# Nanobody variants against V-type proton ATPase subunit F

The target is V-type proton ATPase subunit F from Neurospora crassa.

Target sequence: MATSQADARDRQFLAVIGDEDSVTGLLLAGIGHVTAPPDSQKNFLVVDNKTDNAAIEAAFDRFTTERKDIGIVLINQHIADRIRHRVDTHTAAFPTVLEIPSKDHPYDPEKDSVLRRVRRLFGE

Starting nanobody, numbered sequentially along the chain: QLQLVESGGGLVQAGGSLRLSCTASGSALMMGWFRQGPGKEREFVAVIIVAIGSTYYVDSVKGRFTISRDNAKNTLYLQMNSLKSEDTAVYYCAAISLPGGLTVYWGKGTRVTVSS

Folding the sequences together gives this model.
Amino acid sequence: MATSQADARDRQFLAVIGDEDSVTGLLLAGIGHVTAPPDSQKNFLVVDNKTDNAAIEAAFDRFTTERKDIGIVLINQHIADRIRHRVDTHTAAFPTVLEIPSKDHPYDPEKDSVLRRVRRLFGE
Amino acid sequence: QLQLVESGGGLVQAGGSLRLSCTASGSALMMGWFRQGPGKEREFVAVIIVAIGSTYYVDSVKGRFTISRDNAKNTLYLQMNSLKSEDTAVYYCAAISLPGGLTVYWGKGTRVTVSS
């Protein structure tokens, strides 16, 4: 119930949950940086085959619920599939969770309601 | 304050093509197009995530419309092909910027009329 444009004003960061290629590309574009010391926080998680689903869920919960300063979470669709229940039950307007393709895993629009999420991000 | 200026609207025959442009005064994380037809609510058309180039479209325009961006000119495009009378609307450029908080900016719109 508490999502609004005022809430959106405080959310100045973007977070990334993705495979190494996706996170590296986004970091080079200036997305997913680390906050200043001493309480440095990474706005990204690199997921590989060794990363269990609990770690992905914890990062997702951190970025969507614990952090109050993240406005958009980018997540590779194939990684979102590993935690699909958690992603699909995130109904708050902010942060907005957007599923993105990776180099080896093209985007499947049948698995994601991107239109609804984008509409909410733009205030619809 | 991000400013968005649309251009390229006009009158076009059904089946024709038109390209809309939107020049931004600064950096944006996401840019997109919305439209509002006569007597209708504003609706989503297409969006691009600037840094990675991922694009998303409403179903009614898939295969006909292409969103793209020229980074050097800081300009967003919407190529509209195979236009139909139901595409008649004012088309708005929209952008999301993160500096100073997550903020949505809107252009003033450009009118597209598709005649039969």

All structures and changes in binding described here are computed, and none has been checked by experiment.

1. I96Y lowers predicted affinity relative to the starting nanobody, which remains the parent. Binder I96 rests against L121 and F122 in a helix near the target's C-terminus, whereas the tyrosine variant cannot be placed reliably on the target. A large aromatic ring probably fits poorly where the branched aliphatic side chain sits.

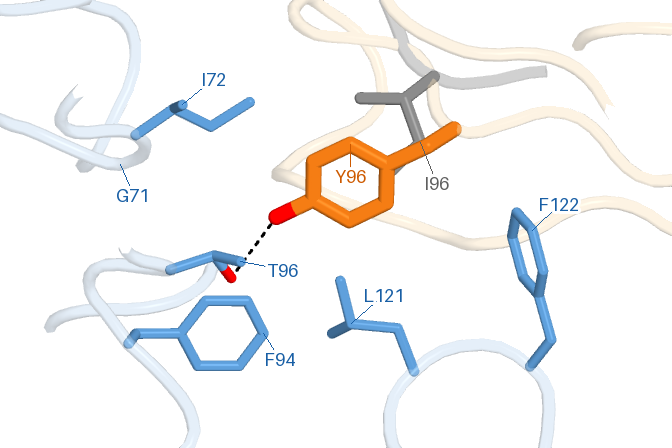
I96Y beside target G71, I72, F94, T96, L121 and F122, with the old side chain in gray, the new one in orange and target residues in blue. These views use one predicted model apiece and draw its polar contacts as dashes; the discussion ignores those that don't recur across predictions.

2. With G100K, predicted affinity is essentially unchanged, and the parent is kept. The binder's glycine only grazes target R9, and the lysine does little more, brushing R9 and Q12. The position seems too peripheral for the added length and charge to matter.

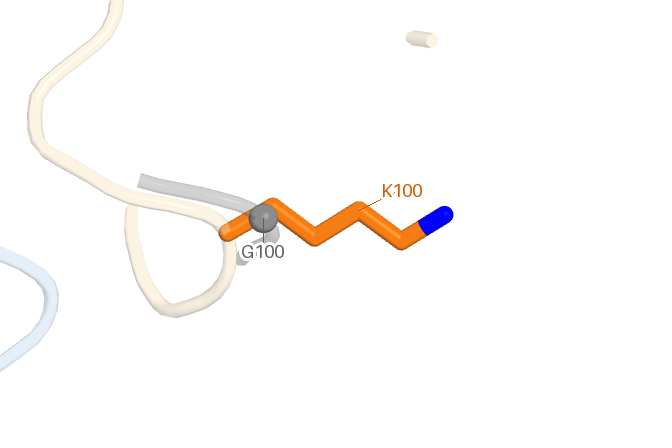
G100K on the binder, with no target residue near enough to draw.

3. L29K and V104R together raise predicted affinity sharply, and this variant becomes the parent. Binder V104 touches only target F122. The arginine keeps that contact, reaches G123 and hydrogen-bonds to the backbone of R120 and L121, a good use of its donor groups because the end of a helix leaves carbonyls exposed. Binder K29 only skims target L14 and I31, where leucine lay against L14.

Elsewhere, binder R42 gains a salt bridge to target E124, binder I49 meets target L98, and binder M30 takes over from L102 against target I72. The contacts point to R104 as the main contributor, although the paired mutations cannot be separated.

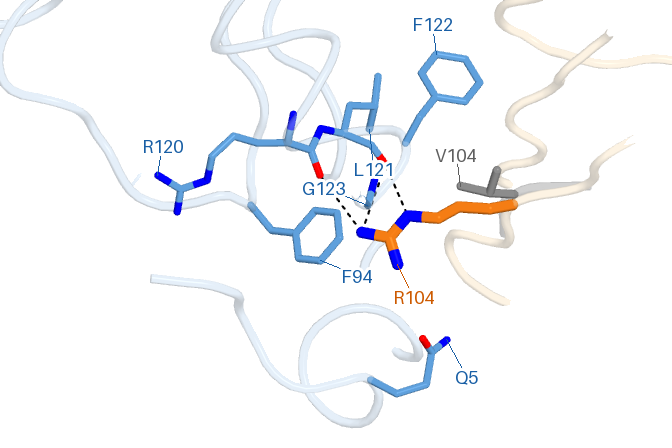
V104R with target Q5, F94, R120, L121, F122 and G123.

4. M30L brings a rise in predicted affinity and is carried forward. The binder's methionine contacts target I72, L98 and L121, while leucine holds only L98. Binder F44 picks up target R119 and binder L98 picks up target I72, but binder V47 leaves target F122, and R104 loses its hydrogen bond to target R120 and its contact with G123. The less flexible leucine may be easier to hold in place, but the contacts do not explain the gain.

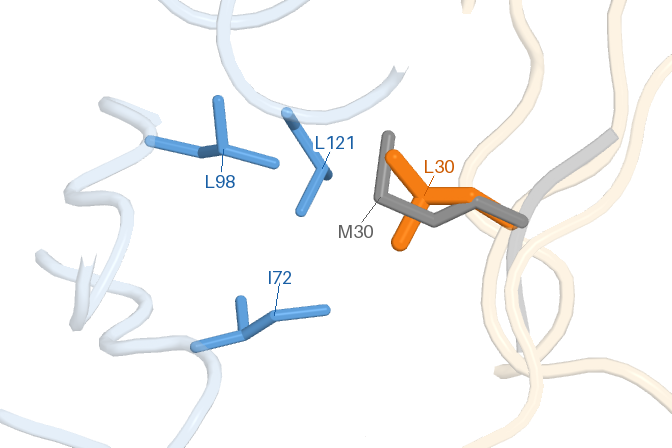
M30L with target I72, L98 and L121.

5. Predicted affinity rises with S54V, which joins the parent. Binder S54 hardly reaches target P101, whereas valine settles against it, plausibly because methyl groups suit the nonpolar proline ring better than a hydroxyl does. Binder R104 also recovers its hydrogen bond to target R120 and its contact with G123, while binder L30 eases away from target L98.

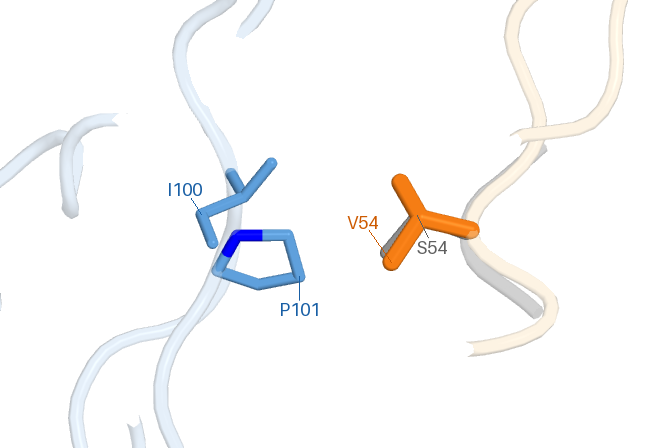
S54V with target I100 and P101.

6. Combining L30Q with L98V makes predicted affinity fall steeply. In the parent, binder L30 lies at the edge of target I72, L98 and L121, and the binder's own L98 fits against target Q12, F13, L14 and I72. The variant has no dependable bound model. A polar amide may be unwelcome among hydrophobic neighbors, or valine may be too short to span the leucine's patch.

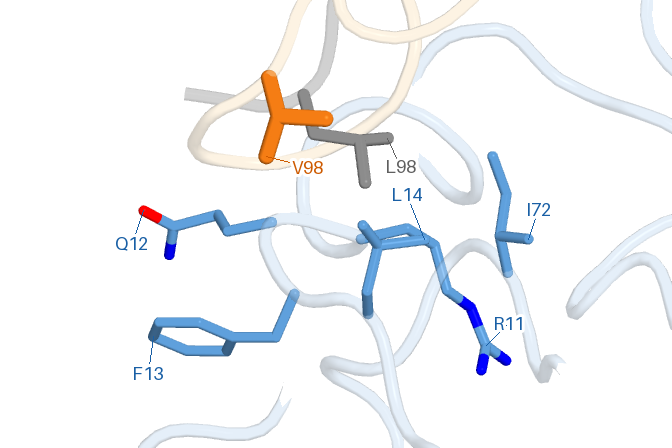
L98V, overlaid on the parent's pose, with target R11, Q12, F13, L14 and I72.

7. T103S leaves predicted affinity about level and is not adopted. Neither threonine nor serine at this binder position keeps a lasting contact with the target, so the lost methyl group appears to matter little.

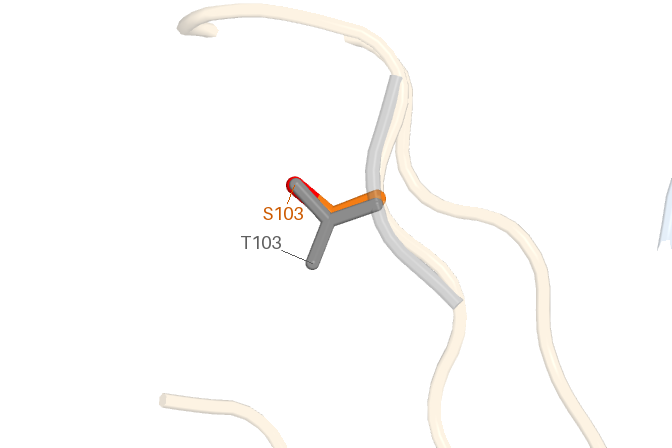
T103S on the binder, with no target residue within drawing range.

8. The pair L30F and Y56R causes a large fall in predicted affinity. Binder Y56 hydrogen-bonds to the backbone of target E99 and leans on Y107 and V114, while binder L30 makes only glancing contacts. How the variant would dock is uncertain. Arginine may fail to reproduce the tyrosine's combination of ring packing and a well-placed hydrogen bond, and phenylalanine may crowd position 30.

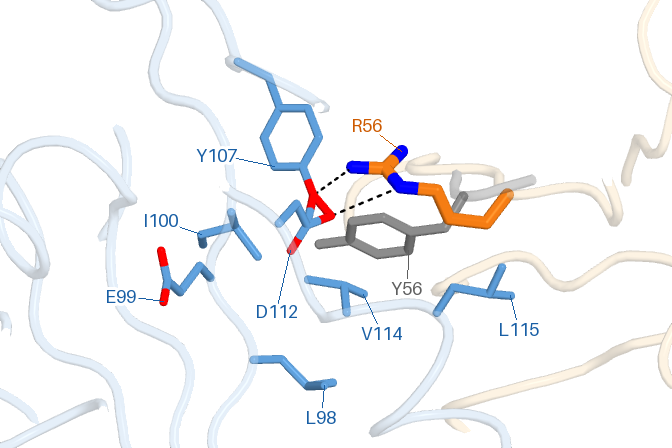
Y56R with target L98, E99, I100, Y107, D112, V114 and L115.

9. When I49Y accompanies I96V, predicted affinity drops far below the parent's. Binder I49 sits loosely by target L74, L98 and I100, and binder I96 presses on target L121 and F122. Without a trustworthy pose for the variant, the cause stays open: tyrosine could overfill the first site, or valine could underfill the second.

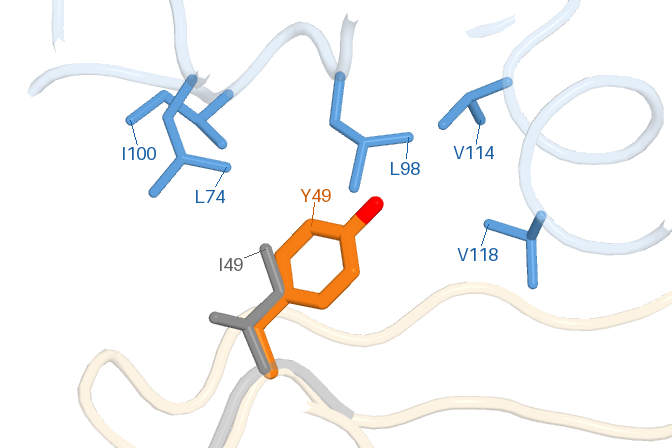
I49Y with target L74, L98, I100, V114 and V118.

10. I52L makes no appreciable difference to predicted affinity, so the parent keeps isoleucine. Binder I52 contacts target L26, and leucine retains that contact while adding target I100. This hydrophobic patch seems to accept either isomer, and the extra contact brings no evident benefit.

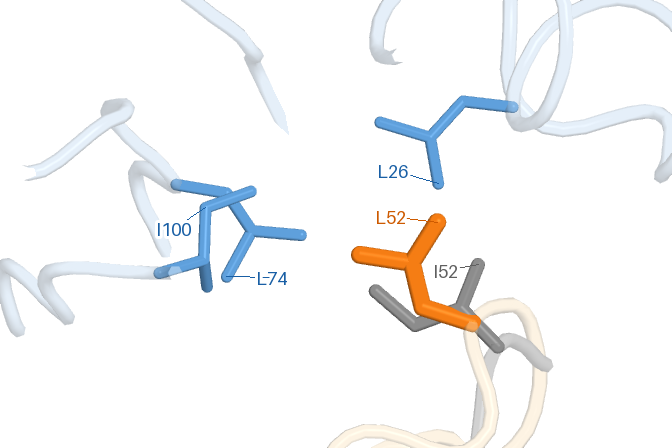
I52L with target L26, L74 and I100.

11. Y56R paired with L98I lowers predicted affinity greatly. The parent uses Y56 to engage target E99, Y107 and V114, and its L98 to cover target Q12, F13, L14 and I72, but no convincing arrangement emerges for the variant. Both variants containing Y56R fare badly, which casts suspicion on the arginine. Each has a second mutation, however, and here isoleucine's branch near the backbone could also disturb the fit.

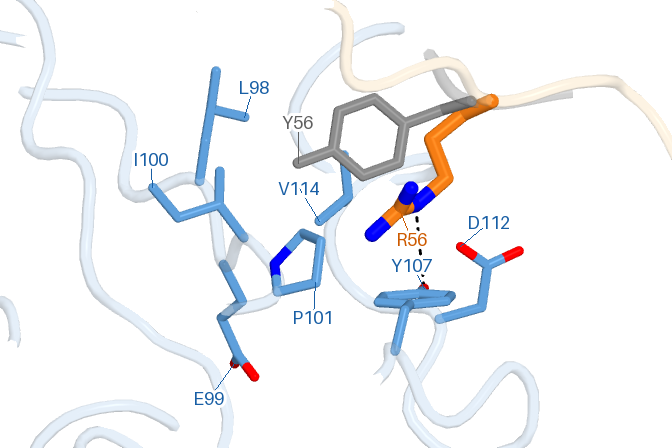
Y56R with target L98, E99, I100, P101, Y107, D112 and V114.

12. With V47W and A95V, predicted affinity falls a long way. Binder V47 meets V118 on the target helix, and binder A95 only just reaches target F122. The variant's placement is unresolved. Tryptophan may be too bulky to let the helix lie against the nanobody, though the larger side chain at position 95 could contribute.

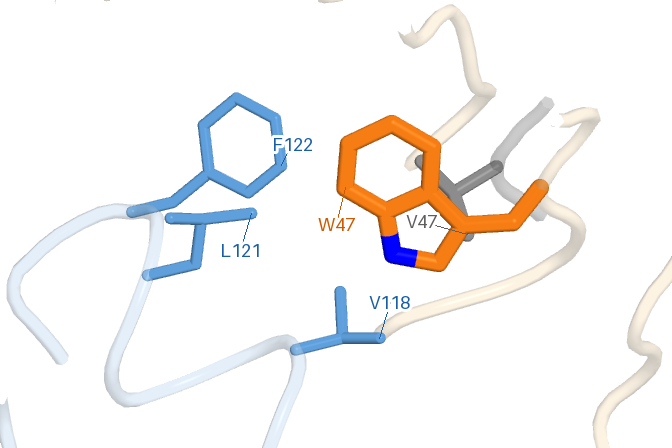
V47W with target V118, L121 and F122.

13. I96V plus R104S sends predicted affinity sharply down. Binder V96 still touches target L121 and F122, as isoleucine does. Binder S104 keeps target F122 but gives up G123 and the hydrogen bonds to the backbone of R120 and L121. New contacts from binder L30 to target L121 and from binder V47 to target F122 do not compensate. Losing the arginine's reach is the likelier cause, but I96V also appears in variant 9 and cannot be cleared.

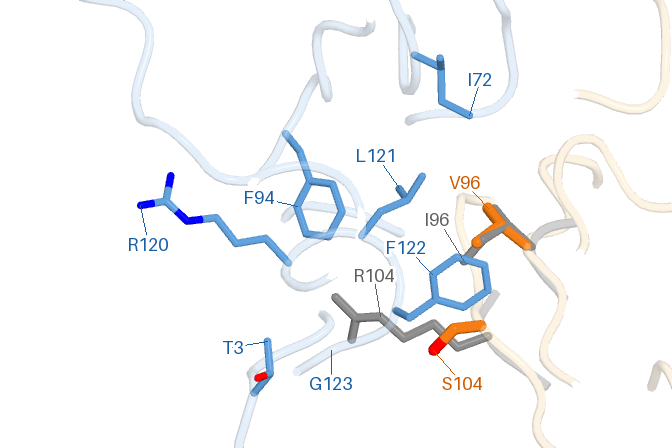
R104S and I96V with target T3, I72, F94, R120, L121, F122 and G123.

14. V54W and A94L together produce a steep fall in predicted affinity. In the parent, V54 lies against target P101 and A94 against target F122. Both mutations add bulk where a small side chain already reaches the target, so crowding is a reasonable guess, though the variant's model is too uncertain to show it.

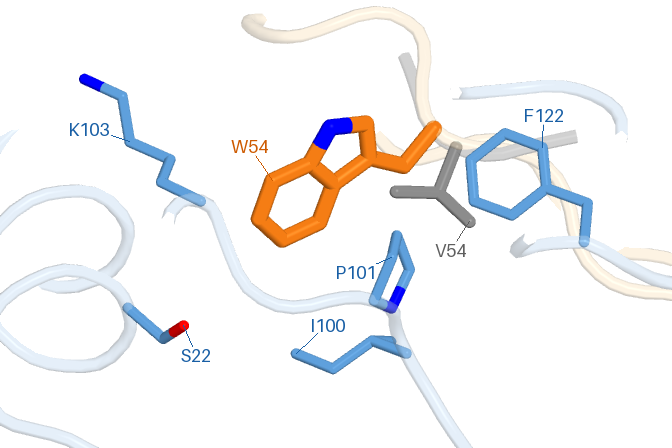
V54W with target S22, I100, P101, K103 and F122.

15. On its own, I96F cuts predicted affinity heavily. The parent's isoleucine fits against target L121 and F122, and the phenylalanine variant finds no well-defined binding mode. Taken with I96Y, this suggests that the trouble lies in the ring's size and shape, since the loss occurs with or without a hydroxyl.

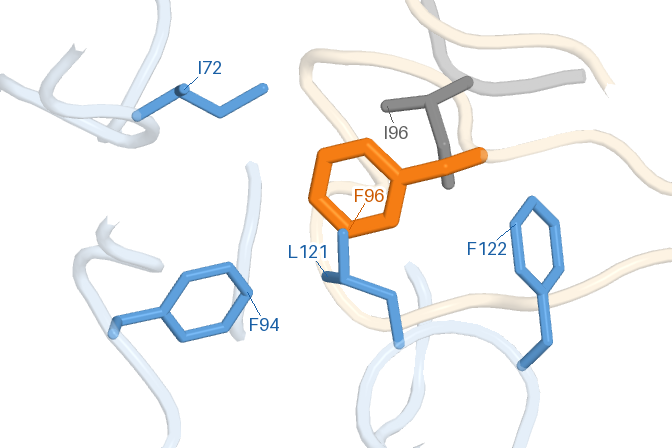
I96F with target I72, F94, L121 and F122.

16. With G101Q and L102A, predicted affinity falls. Binder L102 forms backbone-to-backbone hydrogen bonds with target A8 and R11, and nestles among those residues, G71, F94 and L121. Alanine keeps no stable contact, suggesting that the leucine side chain holds the backbone in position. Binder Q101 rests on target R9, which glycine only skims, but neither this nor a mix of packing gains and losses elsewhere appears to make up the difference.

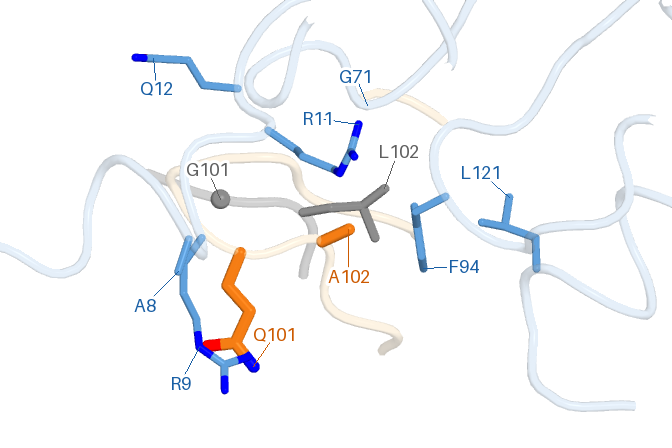
L102A and G101Q with target A8, R9, R11, Q12, G71, F94 and L121.

The best design overall is variant 5, carrying L29K, M30L, S54V and V104R. Its predicted affinity is far above that of the starting nanobody, and its interface is modeled with confidence.

Final sequence: QLQLVESGGGLVQAGGSLRLSCTASGSAKLMGWFRQGPGKEREFVAVIIVAIGVTYYVDSVKGRFTISRDNAKNTLYLQMNSLKSEDTAVYYCAAISLPGGLTRYWGKGTRVTVSS

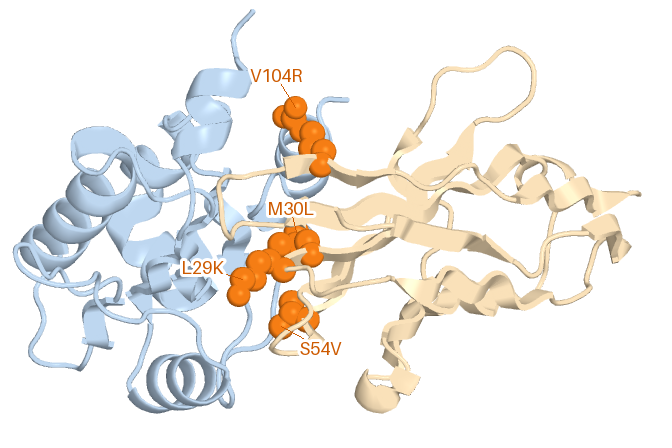
The whole final complex, with the target in pale blue, the binder in pale orange and side chains that differ from the start as orange spheres.

The predictions favor a binder that cradles the target's V114 to F122 stretch in a largely hydrophobic surface, supplied here by F34, F44, V47, V58, A94, I96 and W106. They also favor polar anchors just beyond it, with binder R104 donating hydrogen bonds to the helix end and binder R42 pairing with target E124. Around that core, the preferred binder has leucine at 30, a compact nonpolar residue at 54 against target P101, a tyrosine at 56 reaching the backbone of target E99, and leucines at 98 and 102 against the target's N-terminal region. Binder positions 52, 100 and 103 tolerate the mutations tried.

The clearest thing to avoid is an aromatic ring at binder position 96. Less directly, because the evidence comes from paired mutations, the predictions disfavor added bulk at 47, 49, 94 and 95, tryptophan at 54, arginine at 56, glutamine or phenylalanine at 30, beta-branched residues at 98, and short side chains at 102 and 104.